A tryptophan sits on one of the helices of this DUF4254 domain-containing protein from Nocardia, offering a binder its broad indole ring. Leucines, alanines and a phenylalanine add more nonpolar surface to the site, which also includes charged side chains and a short loop.

The target had this sequence: MTTTAVPDLAWPSQDSLLLAIRGQHIGRHPITRWAYQLGVVHTLLLDQPATVGIGCRRDRLVTAIDRWLRERAPAPHPNARPCPESVGALVDRIAAMQVRAFRLLMTRAADDPEVHDSWTSLAVLVEAYNDLVTGIDHRIYHLHTPQP

The starting design was a helical minibinder of 81 residues: NGEKEKEVKFQFKKLFILAEQQKNPKTRRQIAYWIVLHLVGEKMEYSTQEEFKKMAKKVAKDIGLEKYLPLVNEIIDEMFA

The two are predicted to dock like this:
């Protein structure tokens, strides 16, 4: 565990998450370490989609994030509603979109609508991460547990 | 090196064009922040804060998107703070 003895669940910031996915600064938080590995997975999916076991690696990382949080998230209020998405699934979607957004930025014409669309989608996903973290910390959401 | 400077200028050009396409100022700032973060993170040991600002200014002038230069300069300043 990379967090201090200070009591709460220390979420990685959106910037820490995005830096980790790109491998620029991984840090010690378990979520950013798993996010880094999701970045590697999604880079391989673009470059070498036939890599053996890549789907399994992706699924294990998503499950690891969700399991880690289940053990540590604050108890929800009795009226809390389920998260609209598991945190692991959302981090996975962010990793996929960030890898795609940078690939498009580097390889496409500056005015290609796919470049604009991918960066706009990434911004939406990162906002969803911030909302999800806030909702869990304020005990408004309980963790989404649809995947064993 | 001229090849490295050319690459950085190319990325600033894409940043300015992408910024012009955003209607939402919050989204524009966030996207600009992430692209500058990438540029600084890869090139910091080879370039100074003022070198990044000079390259951004030259590109913005060359393509007529100087209106976003204050945004980009603010972000560069934050990253070197």
């Amino acid at each position: 565990m990379t967090t201090t003895a200070v009591p709460d669940l220390a979420w990685p910031s959106q910037d820490s998450l995005l830096l980790a996915i790109r491998g620029q600064h991984i840090g010690r938080h378990p979520i950013t370490r798993w996010a880094y590995q999701l970045g590697v997975v999604h880079t391989l999916l673009l470059d070498q989609p036939a890599t053996v076991g890549i789907g399994c690696r992706r699924d294990r990382l998503v499950t690891a994030i969700d399991r880690w949080l289940r053990e540590r998230a604050p108890a929800p209020h009795p009226n809390a509603r389920p998260c609209p998405e598991s945190v692991g699934a959302l981090v996975d979607r962010i990793a996929a979109m960030q890898v795609r957004a940078f690939r498009l930025l580097m390889t496409r014409a500056a005015d290609d609508p796919e470049v604009h669309d991918s960066w706009t989608s990434l911004a939406v996903l990162v906002e969803a991460y911030n909302d999800l973290v806030t909702g869990i910390d304020h005990r408004i959401y309980h963790l989404h547990t649809p995947q064993p | 090196n001229g090849e490295k400077e050319k690459e950085v200028k190319f990325q600033f050009k894409k940043l300015f064009i992408l910024a012009e396409q955003q209607k939402n100022p919050k989204t524009r700032r966030q996207i600009a922040y992430w692209i500058v973060l990438h540029l600084v993170g890869e090139k910091m040991e080879y370039s100074t804060q003022e070198e990044f600002k000079k390259m951004a200014k030259k590109v913005a002038k060359d393509i007529g998107l100087e209106k976003y230069l204050p945004l980009v300069n603010e972000i560069i300043d934050e990253m070197f703070a």

All structures and binding effects described here were computed, and it would take experiments to confirm them. Each candidate was made from the template, meaning the best design so far, and compared with it. At the start, the binder's first helix lay along the target from Leu105 to Trp119, that same tryptophan. Its second helix also touched Trp119 and reached the target's Asp15, Arg22 and Glu127.

The first candidate changed the binder's Lys26 to Gln and Ile31 to Leu, and it was inferior by the score. On the second helix, Lys26 had formed a salt bridge with target Glu127, while Ile31 had rested against target Trp119. The candidate could not be placed reliably on the target. Losing the charge was a plausible cause, though the reshaped nonpolar side chain may also have contributed.

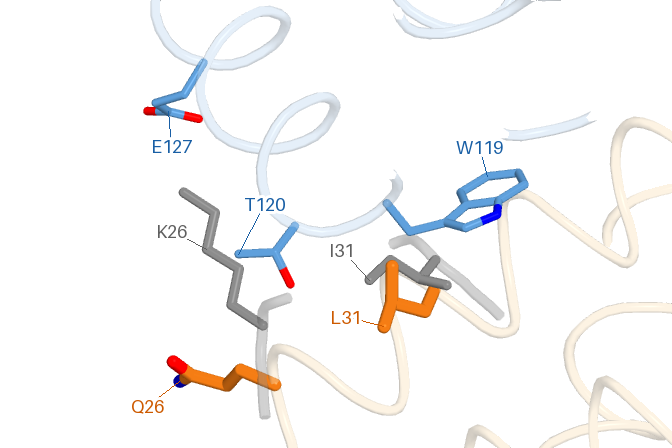
Binder Ile31 to Leu and Lys26 to Gln, with old side chains in gray, new ones in orange, and target Trp119, Thr120 and Glu127 in blue. These views use one predicted model apiece and draw its polar contacts as dashes; some don't hold up in repeat predictions, and the text doesn't count them.

Lys14 to His, on the binder's first helix, was predicted to impair binding severely. The lysine had donated hydrogen bonds to the backbone of target Leu105 and Arg108 while lying against Leu105 and Ala110. No dependable pose emerged for histidine, which is shorter and usually neutral, and probably could not reach the same backbone oxygens.

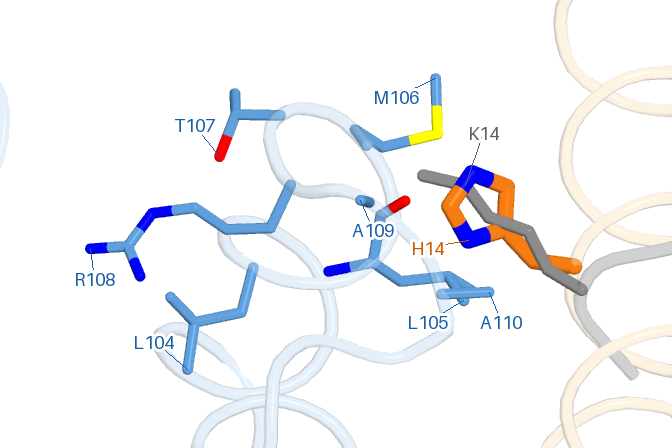
Binder Lys14 to His beside the target segment from Leu104 to Ala110.

Changing the binder's Ile17 to Tyr left the score about level, and the template was kept. Either side chain leaned on Ala110 in the target's loop, although binder Leu18 lost its contact with target His116 in the candidate. The larger ring found no additional partner.

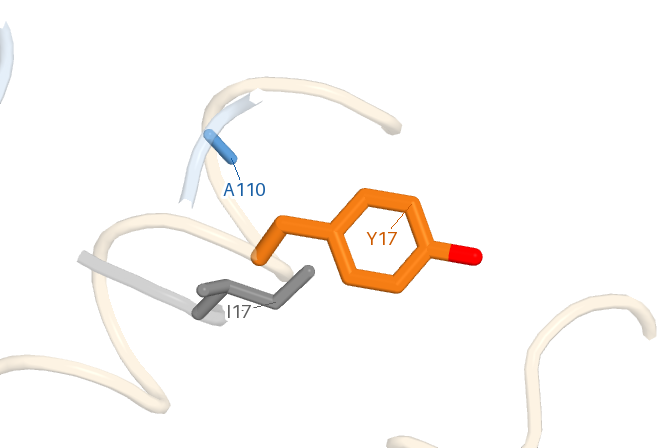
Binder Ile17 to Tyr next to target Ala110.

A candidate combining Lys14 to Arg with Lys26 to Tyr came out inferior by the score. Its binding geometry was uncertain. Arginine kept the positive charge but changed the shape of the group that had bonded to the target's backbone, while tyrosine removed the charge that had paired with target Glu127. Either could have been responsible.

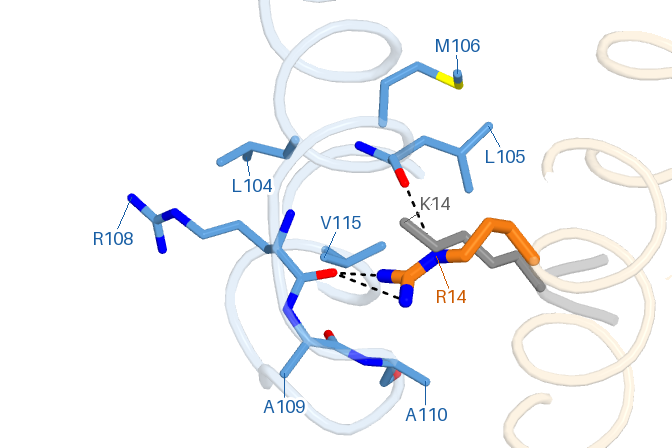
Binder Lys14 to Arg among target residues including Leu105, Arg108, Ala110 and Val115.

Tyr33 to Leu, on the binder's second helix, was predicted to impair binding. The tyrosine had both touched target Asp15 and hydrogen bonded to it. Leucine has no side-chain donor for a carboxylate, a likely explanation, though there was no trustworthy pose to check it against.

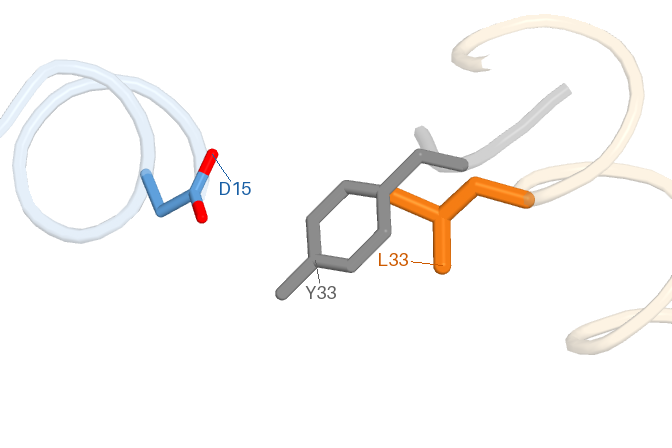
Binder Tyr33 to Leu near target Asp15, with the candidate laid onto the template's pose.

Together, the binder substitutions Ile31 to Trp and Ile35 to Tyr were far inferior by the score. Both isoleucines had sat against target Trp119, with Ile35 also meeting target Leu105. The new complex could not be modelled with confidence. Two bulky rings a helical turn apart may have been more than the space beside the target's tryptophan could hold.

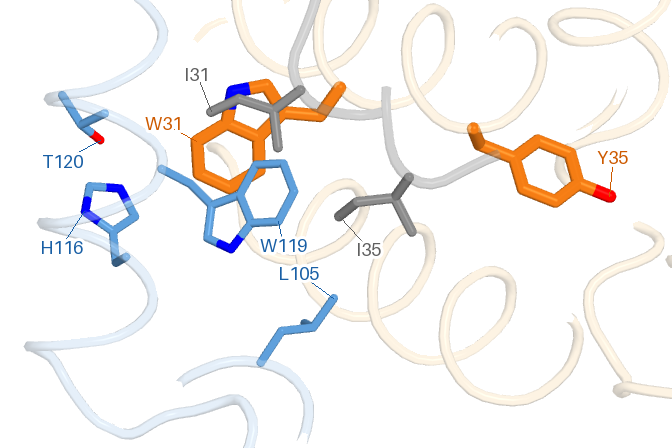
Binder Ile31 to Trp and Ile35 to Tyr with target Leu105, His116, Trp119 and Thr120.

On its own, the binder's Lys26 to Arg was predicted to impair binding. Arginine could in principle have kept the salt bridge to target Glu127, but the pose was too uncertain to tell. Positive charge alone was apparently insufficient here, so lysine's size or flexibility may have mattered too.

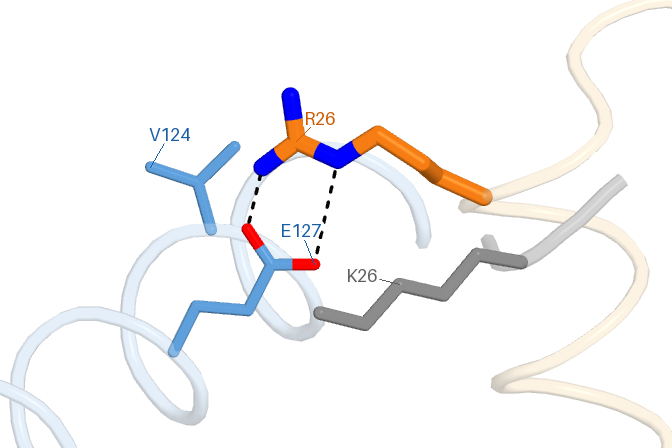
Binder Lys26 to Arg alongside target Val124 and Glu127.

The candidate carrying Gln21 to Asn and Glu42 to Leu was inferior by the score. Gln21 had only grazed target Ala110, Asp111 and His116, whereas Glu42 had made a salt bridge with target Arg22. That made the lost charge pair the likelier cause, but the substitutions were not separated and no reliable pose was obtained.

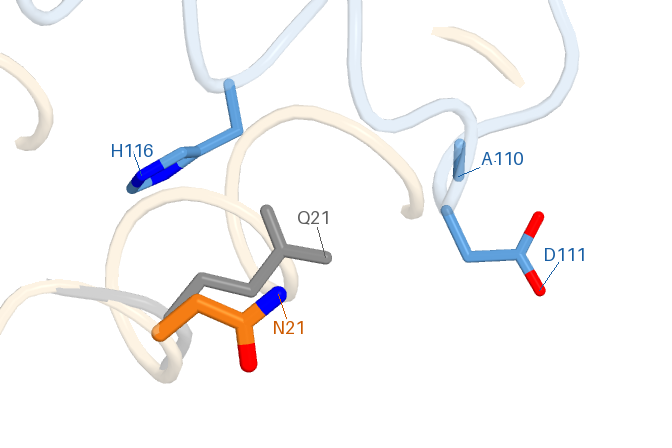
Binder Gln21 to Asn near target Ala110, Asp111 and His116, with the candidate laid onto the template's pose.

Thr27 to Leu with Trp34 to Ile, both on the binder's second helix, was predicted to improve binding greatly. Trp34 had spanned target Leu18, Trp119, Leu122, Ala123 and Val126, and the smaller isoleucine kept Leu18, Trp119 and Leu122. Thr27 had brushed target Ala123, and leucine extended that light touch to Thr120 and Val124.

Elsewhere, binder Gln22 gained a hydrogen bond to target Thr120, binder Gln30 met target Ala123, and binder Leu37 reached target Leu18, while binder Ile35 lost target Leu105. Removing the bulky ring may have let the helix settle more closely, although neither substitution was tested alone. This candidate became the template.

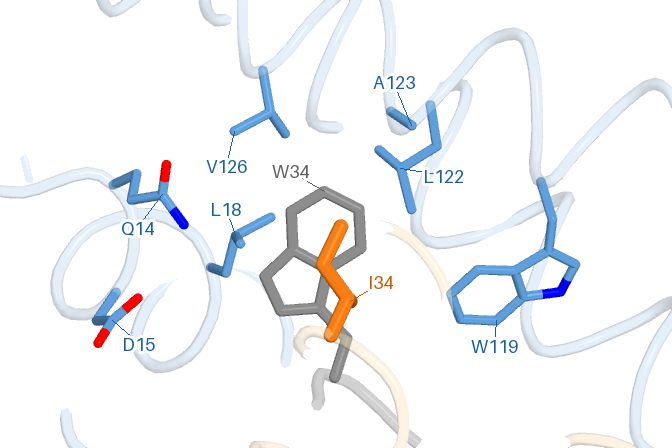
Binder Trp34 to Ile amid target residues including Leu18, Trp119, Leu122, Ala123 and Val126.

Changing the binder's Leu18 to His gave a candidate inferior by the score to the new template. The leucine had nestled against target Val115, His116 and Trp119, but histidine kept only His116. A polar ring seemed a poor match for the nonpolar valine and tryptophan.

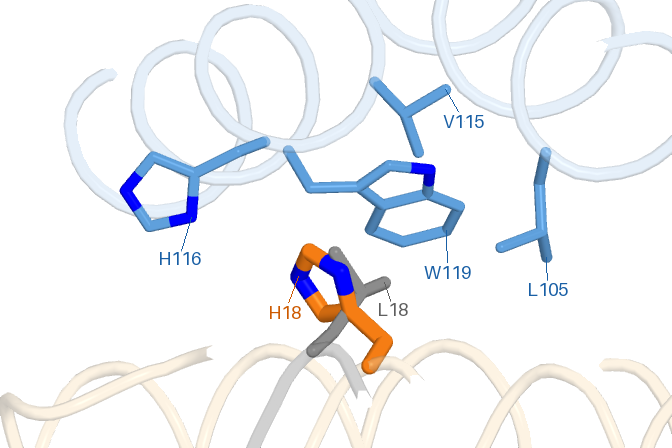
Binder Leu18 to His with target Leu105, Val115, His116 and Trp119.

The binder's Leu27 to Glu made little difference to predicted binding and was not adopted. Both side chains merely skimmed target Thr120, Ala123 and Val124. Binder His38 gained contact with target Leu18 but lost a hydrogen bond to target Arg22, and binder Glu42 lost one to target Gln24. Such tolerance at position 27 suggested that the earlier gain owed more to Ile34.

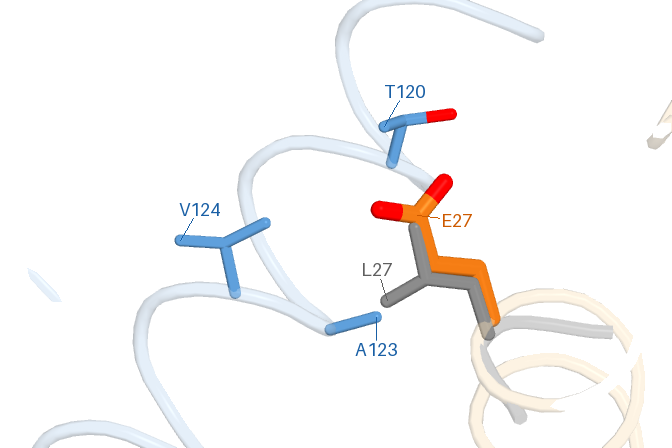
Binder Leu27 to Glu beside target Thr120, Ala123 and Val124.

Pairing Ile34 to Asn with Leu37 to Phe in the binder was predicted to impair binding sharply. Asparagine still touched target Trp119 but let go of Leu18 and Leu122. Phenylalanine kept target Leu19 and traded Asp15 and Leu18 for Gln24. Binder His38 also lost its hydrogen bonding to target Gln24, and binder Phe10 parted from target Met106. Both substituted positions had thus left the target's Leu18, and poorer coverage of that nonpolar patch was a likely cause.

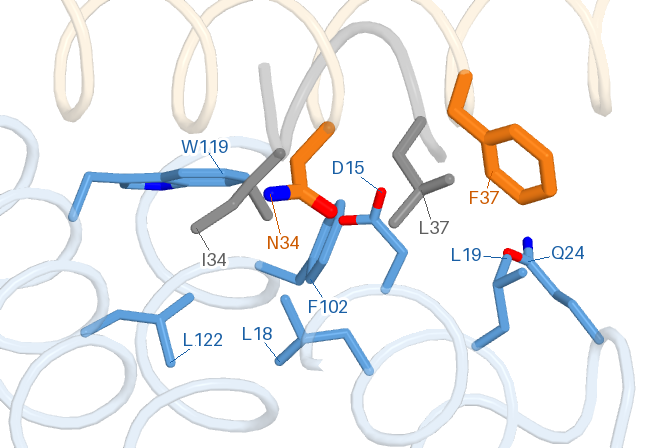
Binder Ile34 to Asn and Leu37 to Phe with target Asp15, Leu18, Leu19, Gln24, Phe102, Trp119 and Leu122.

Met79 to Ile, on the binder's fourth helix, was superior by the score and was carried into the template. Neither side chain made lasting contact with the target. At the interface, however, binder Gln30 gained target Val126 and binder Ile34 gained target Phe102. An adjustment within the binder's fold was possible, but the contacts did not show how the effect arose.

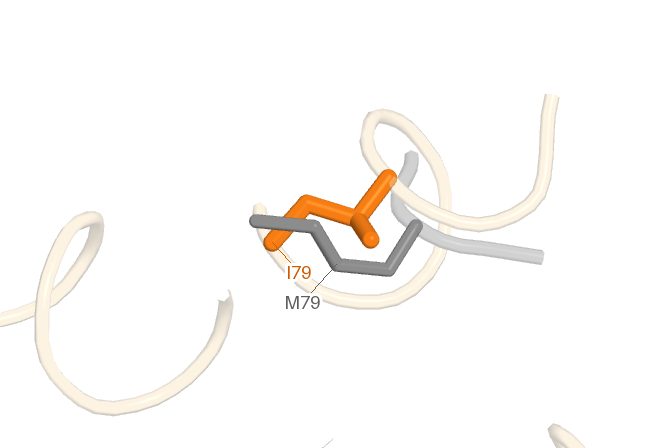
Binder Met79 to Ile, with no target residue close enough to be drawn.

With Gln21 to Leu and Gln30 to Ile, the next candidate was far inferior by the score. Gln21 had by now been resting on target His116, and leucine found no steady partner. Gln30 had hydrogen bonded to target Gln14 and Glu127 and touched Ala123 and Val126, of which isoleucine kept only Ala123. The pose shifted, separating binder Ile34 from target Phe102 and costing binder His38 its packing against target Gln24. The missing hydrogen bonds offered a reasonable explanation, though position 21 may have shared the blame.

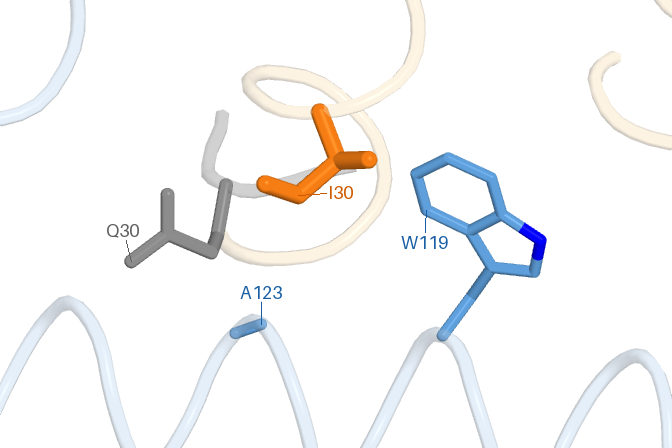
Binder Gln30 to Ile near target Trp119 and Ala123, with the old binder laid onto the new pose.

The binder substitutions Gln11 to Ile and Ile35 to Gln scored about the same as the template, which stayed in place. Position 11 still met target Met106, and position 35 still met target Trp119. Binder Ile34 lost target Phe102, and binder His38 stopped packing against target Arg22 and Gln24. Both substituted positions appeared to accept a change in polarity, unless opposing effects had cancelled.

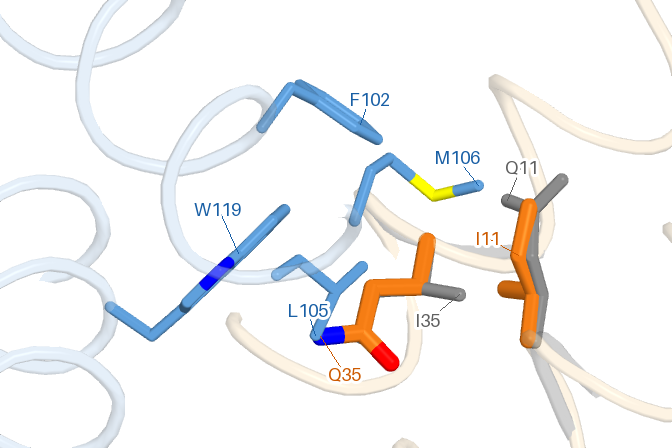
Binder Ile35 to Gln and Gln11 to Ile with target Phe102, Leu105, Met106 and Trp119.

Predicted binding was essentially unchanged by the binder's Phe10 to Lys, and the substitution was not kept. The phenylalanine had lain against target Met106, whereas lysine made no consistent contact, and binder Lys14 lost its packing on target Ala110. Those contacts seemed to contribute little.

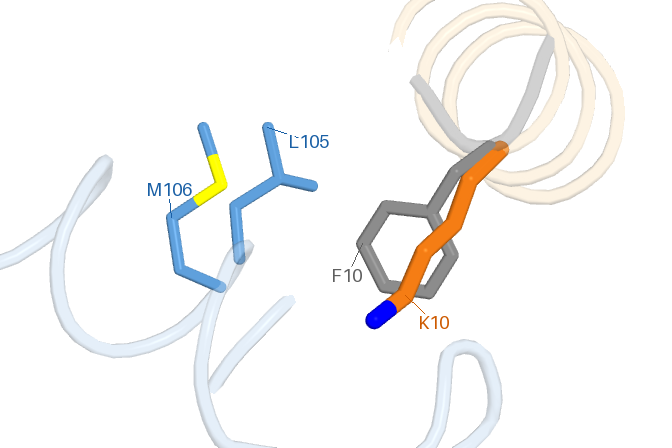
Binder Phe10 to Lys beside target Leu105 and Met106.

The best design overall carried Thr27 to Leu, Trp34 to Ile and Met79 to Ile. It was far superior to the start by the score, and its interface was predicted with confidence.

Its sequence was: NGEKEKEVKFQFKKLFILAEQQKNPKLRRQIAYIIVLHLVGEKMEYSTQEEFKKMAKKVAKDIGLEKYLPLVNEIIDEIFA

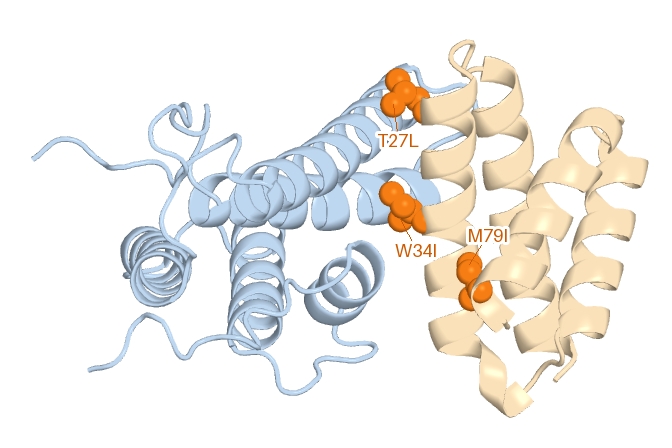
The whole final complex, with the target in pale blue, the binder in pale orange and the side chains that differ from the start as orange spheres.

Against this target, the predictions favored medium-sized aliphatic side chains over Trp119 and the neighboring nonpolar surface. On the binder, that meant Leu18, Ile31, Ile34 and Leu37, with the clearest single-position evidence at Leu18. Around them, the predictions favored specific polar partners: binder Lys14 for the backbone of target Leu105 and Arg108, and binder Lys26 and Tyr33 for target Glu127 and Asp15, respectively. Paired substitutions also suggested keeping binder Gln30 for target Gln14 and Glu127, and binder Glu42 for target Arg22. Away from the interface, isoleucine was preferred to methionine at binder position 79.

Binder positions 10, 11, 17 and 27 looked more forgiving, and position 35 tolerated glutamine in one pairing. The changes to avoid, by these predictions, were crowding the target's tryptophan with large rings, putting polar side chains at binder positions 18 or 34, and replacing the polar partners, even with something as similar as arginine for lysine.